# Mutating a minibinder against a CWF21 domain-containing protein

The target was a CWF21 domain-containing protein from Coprinellus micaceus, possibly a single domain of it.

Target sequence: MDKPLKIVQGHTKMMLFEATIPSGLSLDDDLDFAARGYDDDALSVREYIDTQIELALRDYQDSLEELFARHTREEIASKVAEWRRKLAEVKPLLKPAVNARKAAEKAHKANPNDENLKTMYKKAKQEEAGIRGSVEHAEDEFDFWQKLKPSRSPSPRASPKGKM

Starting binder, 79 residues: MSVKEIFKEVFSTEDLRELFELIMKDDDGDEARQKWKEINRKRIRKSKDPYLRHIKRELFKIIIRFLKKIKKKVKRLLR

Modelled complex:
């Protein structure tokens, strides 16, 4: 449902964030909001965090530009293969993790005062959540790379020997 | 959608404050990590657009790195 993503590829600059953050907000990176009398705790911290986020996006401009970099067909194929392999490795772990969490949950509820069972249930929930997150990450990356369009035709100097 | 708009979709101000408070707890490896994973996973998967999901994941990494830098500064001031 998001059509704007296509306008971001290859055209994003950091100028919007630079224009939004005047020099007064970055008075001293070493000093800061605690140096002189902040009086409103929650609001001042919120404003400080917002300001520092905008400054950080400027500092990480190279990382942001890489998000929108063009990719060759060969790079995309390599990433597709990487995430296909990662998905194949992690996806079969999910059902056993779900089953282990269910068993630990049942044991804990049958003996609620047993601290060992409570701890095992907590660990099983964490393990299931971690594996599920890894599966979803690999699915999303596989889907992204598989649908990503490669760079336009290489320049006339581009090697036809597959150095793409 | 501009980078600023994508950023605000991934991180509302309230979410950033909550994440920062979790990072500040310092010895929090388990509880903070679980909460971040759950929040991040749900937000990323709300979109069906694979480009947006990818960008959200990368922005999340950048923001976490930055909040850890703020944590270091705040800890230095509180010593």
């Amino acid at each position: 449902m998001d059509k704007p993503l296509k306008i971001v590829q290859g055209h994003t600059k950091m100028m919007l964030f630079e224009a939004t953050i005047p020099s007064g907000l970055s008075l001293d990176d070493d000093l800061d909001f605690a140096a002189r009398g902040y009086d409103d705790d929650a609001l001042s911290v919120r404003e400080y965090i917002d300001t520092q986020i905008e400054l950080a996006l400027r500092d990480y401009q190279d990382s942001l530009e890489e998000l929108f970099a063009r990719h060759t067909r060969e790079e995309i194929a390599s990433k597709v293969a990487e995430w296909r392999r990662k998905l194949a490795e992690v996806k079969p772990l999910l059902k056993p993790a779900v089953n282990a969490r269910k068993a630990a949950e049942k044991a804990h509820k049958a003996n609620p005062n047993d601290e060992n069972l409570k701890t095992m249930y907590k660990k099983a929930k964490q393990e299931e959540a971690g594996i599920r997150g890894s599966v979803e990450h690999a699915e999303d990356e596989f889907d992204f790379w598989q649908k990503l369009k490669p760079s336009r035709s290489p320049s006339p100097r581009a090697s036809p020997k597959g150095k793409m | 959608m501009s980078v600023k708009e994508i950023f605000k979709e991934v991180f509302s101000t309230e979410d950033l404050r909550e994440l920062f408070e979790l990072i500040m707890k310092d010895d929090d490896g388990d509880e903070a990590r679980q909460k971040w994973k759950e929040i991040n996973r749900k937000r990323i998967r709300k979109s069906k657009d694979p480009y947006l999901r990818h960008i959200k994941r990368e922005l999340f990494k950048i923001i976490i790195r930055f909040l850890k830098k703020i944590k270091k500064k705040v800890k230095r001031l509180l010593r």

The site was largely helical. One stretch of the target offered hydrophobic side chains, including I49, I53, L57, Y60 and F68, while another carried acidic E136, D140 and E141 beside aromatic F144. Each step mutated the incumbent, the best design so far, and was judged against it. All structures and outcomes here came from computation, and no affinity was measured.

## Step 1: Y51->F

Y51->F, in binder helix 4, was predicted to be neutral. The tyrosine had rested against target F144 and L148, whereas phenylalanine met target F68 in a shifted pose. Exchanging one hydrophobic contact for another may explain the tie. The incumbent stayed.

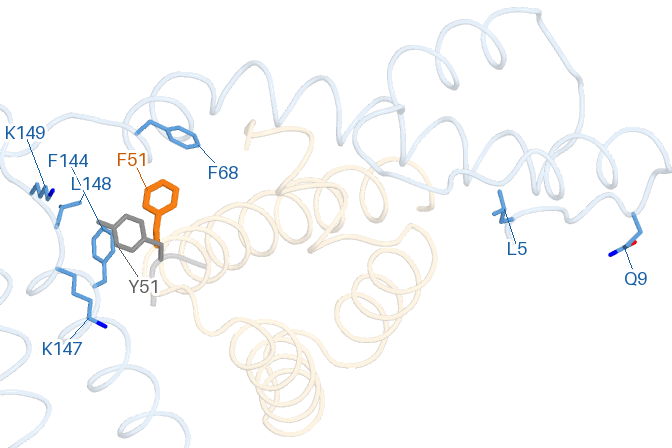
Y51->F near target F68, F144 and L148, with the old side chain in gray, the new one in orange and target residues in blue. Each close-up shows one of several predicted models, with close polar atoms joined by dashes; the text counts only contacts that most of the models share.

## Step 2: L52->F

L52->F, also in helix 4, was predicted to impair binding and was dropped. Neither side chain touched the target consistently, but the pose moved and binder R45 lost its salt bridges to target E139 and D140. The larger ring may have acted indirectly, by disturbing the binder's own packing.

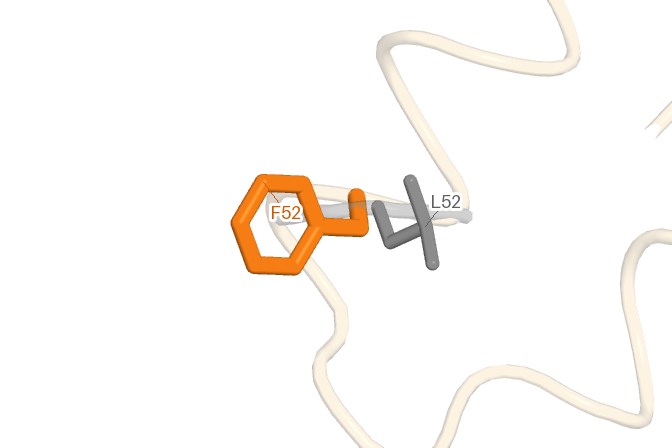
L52->F, with the old binder laid onto the new pose and no target residue close enough to draw.

## Step 3: R17->W

R17->W, in helix 2, left predicted affinity about level. Arginine had only grazed target I49, while tryptophan lay against both I49 and R46. The pose shifted and binder F66 lost target A56, perhaps offsetting the gain. The incumbent was retained.

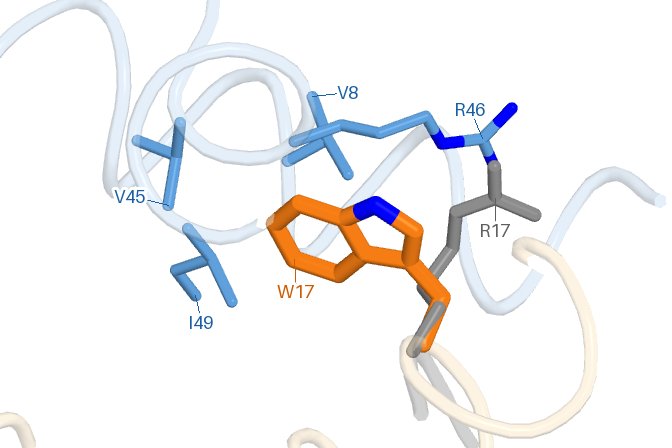
R17->W near target V45, R46 and I49, with the old binder laid onto the new pose.

## Step 4: R17->W and F66->I

Combining R17->W with F66->I was predicted to improve binding, and the pair became the incumbent. In the shifted pose, W17 covered target V45, R46 and I49. In helix 4, F66 had contacted target Q52, I53 and A56; isoleucine gave up Q52 but added L57 and Y60.

A smaller, branched side chain plausibly fitted this hydrophobic face better. Since tryptophan alone had been neutral, the gain appeared to need I66, either by itself or in cooperation with W17.

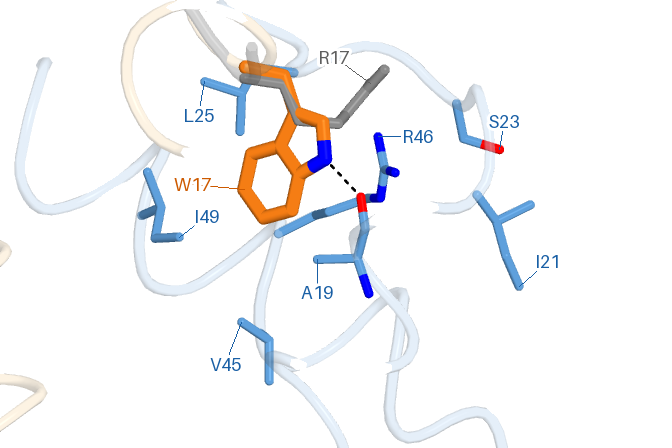
R17->W near target V45, R46 and I49, with the old binder laid onto the new pose.

## Step 5: W17->Q and R45->Y

With W17->Q and R45->Y, predicted affinity fell sharply, and both were discarded. Glutamine hydrogen-bonded to target R46 but lost V45 and I49. In helix 3, tyrosine still leaned on target E136 but, being uncharged, could not replace the arginine's salt bridges to E136 and D140. Either loss could have been responsible.

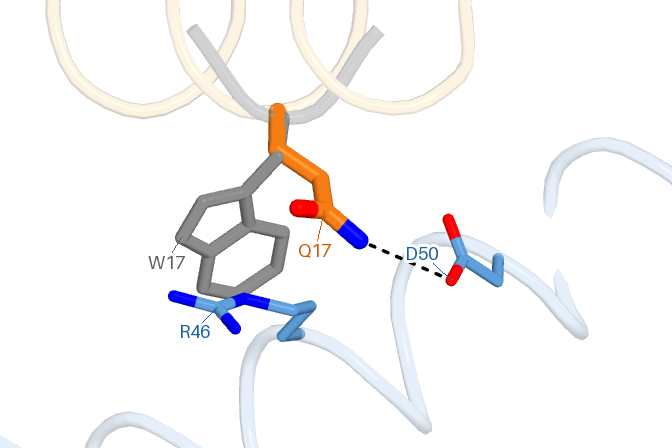
W17->Q near target R46 and D50, with the old binder laid onto the new pose.

## Step 6: F7->I and R57->S

The variant carrying F7->I and R57->S came out behind in the prediction and was set aside. In helix 1, isoleucine preserved the contact with target L57. In helix 4, arginine had lain along target H137 and formed a salt bridge with D140, whereas the short serine offered only a hydrogen bond to H137. The missing charge was a plausible cause, although the mutations were not separated.

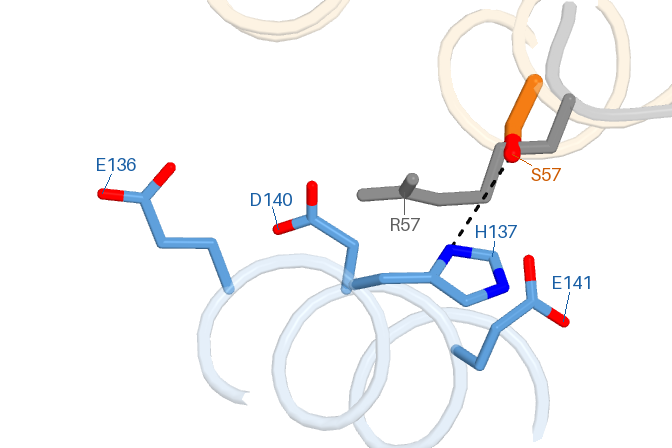
R57->S near target E136, H137, D140 and E141.

## Step 7: I6->V and Y51->E

I6->V with Y51->E was far less likely to bind, by the model, and was rejected. Binder I6, in helix 1, had touched target F68, and Y51 had touched F68 and F144. The variant could not be placed reliably, so its contacts were unknown. Shortening one side chain and charging the other may have undermined this aromatic patch.

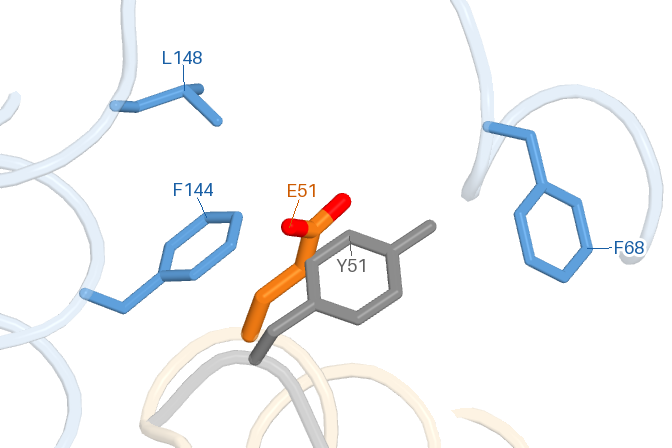
Y51->E near target F68, F144 and L148, with the variant laid onto the earlier design's pose.

## Step 8: R65->K

The prediction scarcely changed with R65->K, in helix 4, and the incumbent stood. Arginine had brushed target Y60, and lysine settled against it, while binder Y51 lost target F68 as the pose moved. Either long, positive side chain seemed acceptable here.

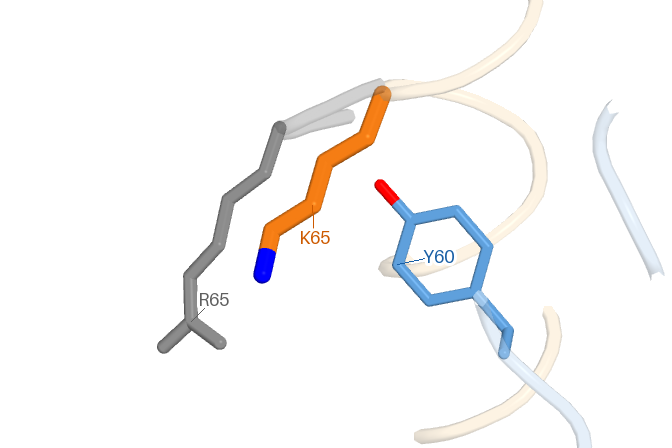
R65->K beside target Y60.

## Step 9: R45->K and R57->M

Together, R45->K and R57->M were predicted to be strongly deleterious, and neither was kept. Lysine retained the charge but made no lasting target contact, and methionine only skimmed target D140. The salt bridges of both arginines disappeared, as did that between binder R41 and target E136. This suggested that the acidic patch needed well-placed charge, which arginine's reach and broad guanidinium group can supply.

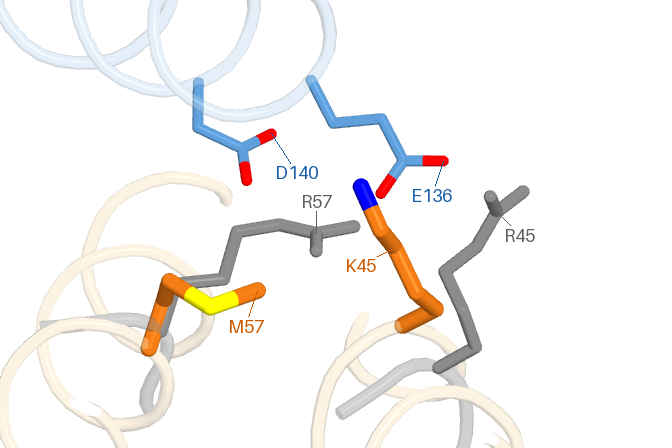
R45->K and R57->M near target E136 and D140, with the old binder laid onto the new pose.

## Step 10: I70->T

Predicted affinity rose with I70->T, in helix 4, and this variant became the incumbent. Isoleucine had contacted target Q52 and I53; threonine instead met Y48 and I49. As the pose shifted, binder L16 gained target I53, and binder I66 traded target A56 for Q52. Threonine remains branched but is smaller and more polar, which may have let the helices settle more comfortably.

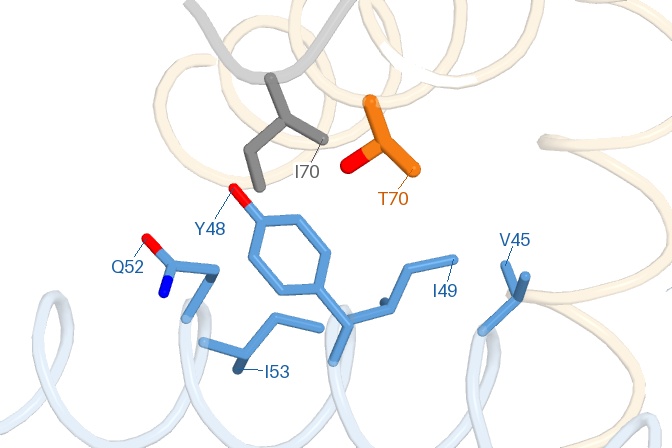
I70->T near target Y48, I49, Q52 and I53.

## Step 11: H54->R and K61->M

H54->R and K61->M, both in helix 4, were together predicted to impair binding and were not adopted. Arginine replaced histidine's hydrogen bond to target E141 with a salt bridge and kept the F144 contact. Position 61 went from a marginal contact with target H137 to an equally marginal one with A19. Elsewhere, binder W17 lost target V45 and binder R41 lost its bridge to target E136, possibly outweighing the new charge pairing.

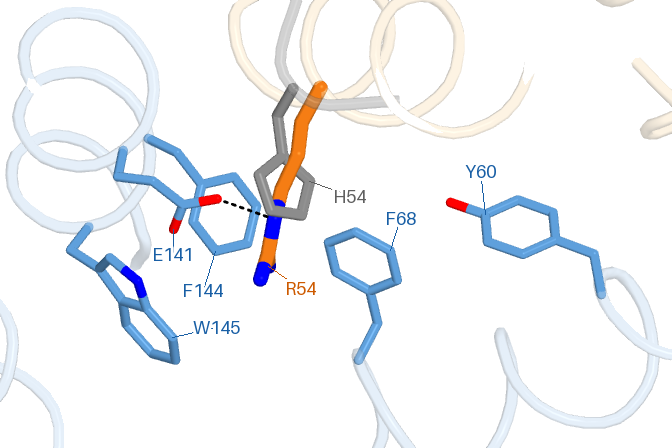
H54->R near target Y60, F68, E141, F144 and W145.

## Step 12: H54->R

Alone, H54->R came out far behind in the prediction, leaving the incumbent in place. Arginine again bridged to target E141 and touched F144, but the pose moved and binder R57 lost its packing against target D140. The contacts did not fully explain so large a drop; compact histidine may simply have fitted better. This mutation was thus sufficient for a predicted loss, which K61->M had perhaps softened.

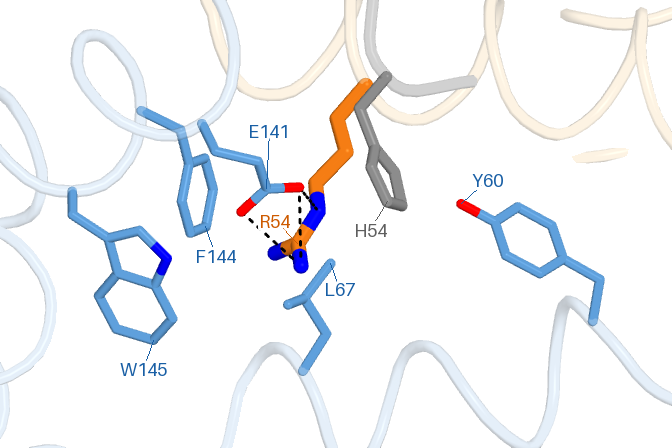
H54->R near target Y60, L67, E141, F144 and W145.

## Step 13: R65->K

Tried on the newer incumbent, R65->K was predicted to be neutral and was not carried forward. Neither side chain now contacted the target steadily, consistent with a peripheral position.

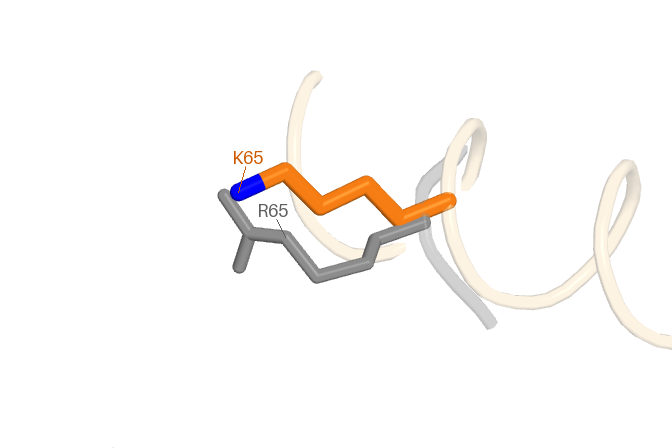
R65->K, with no target residue close enough to draw.

## Step 14: E58->H

E58->H, in helix 4, made the design less likely to bind, by the model, and was discarded. Glutamate had rested on target Y60, close to the like charge of target E141. Histidine removed that apparent repulsion and added a hydrogen bond to Y60, so the local contacts did not explain the loss. The accompanying shift, in which binder W17 exchanged target V45 for D50, may have mattered more.

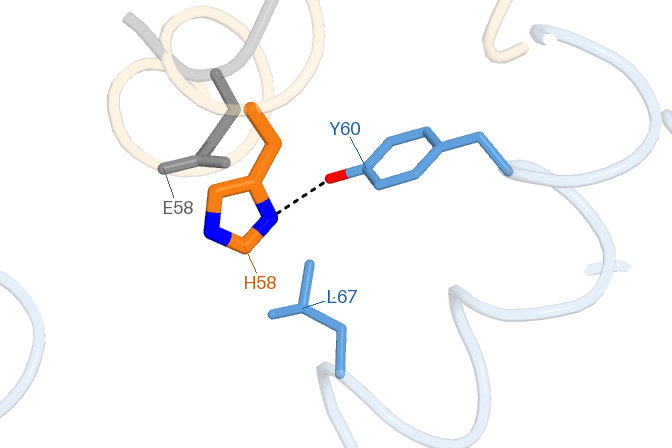
E58->H near target Y60 and L67.

## Step 15: F7->K

Predicted affinity fell steeply with F7->K, and the incumbent held. Phenylalanine had covered target I53 and L57. Lysine kept L57 and formed a salt bridge with target E54, but lost I53. The bridge probably could not compensate for replacing an aromatic ring with a charge on this hydrophobic surface.

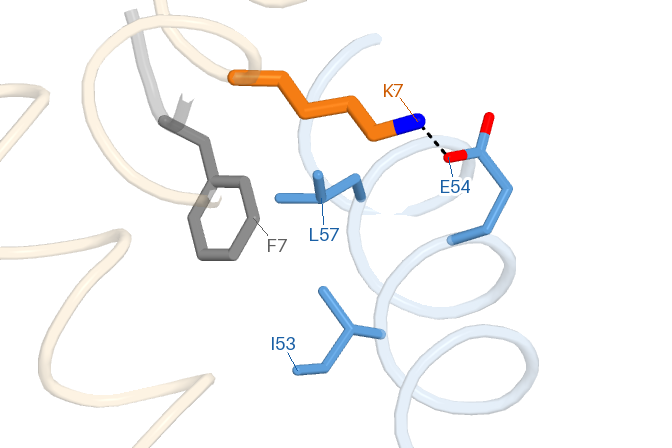
F7->K near target I53, E54 and L57.

## The resulting design

The best design was that of step 10, carrying R17->W, F66->I and I70->T. It came out far ahead of the start in the prediction, with a confidently modelled interface.

Final sequence: MSVKEIFKEVFSTEDLWELFELIMKDDDGDEARQKWKEINRKRIRKSKDPYLRHIKRELFKIIIRILKKTKKKVKRLLR

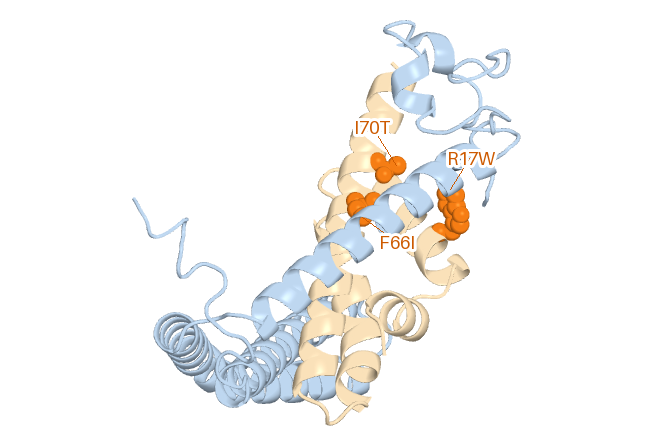
The final complex, with the target in pale blue, the binder in pale orange and side chains that differ from the start as orange spheres.

## What the target wants from a binder

The predictions favored close hydrophobic packing along the target face from V45 to Y60. Binder F7 covered target I53 and L57, W17 lay on V45 and R46, and the smaller I66 and T70 met the stretch from Y48 to I53. Tryptophan at 17 came out ahead only alongside I66.

On the other stretch, they favored keeping binder arginines 41, 45, 53 and 57 opposite target E136, E139 and D140, although none was tested singly. They also favored histidine at binder position 54, against target E141 and F144, and supported an aromatic ring at 51, near target F68 and F144. Binder position 65 accepted arginine or lysine.

The changes to avoid, by the model, were lysine at binder position 7, phenylalanine at 52, arginine at 54 and histidine at 58, along with combinations that removed R45 or R57 or put glutamate at 51. A new salt bridge or hydrogen bond did not by itself raise predicted affinity; the favored designs gained as their packing rearranged while the arginines stayed in place.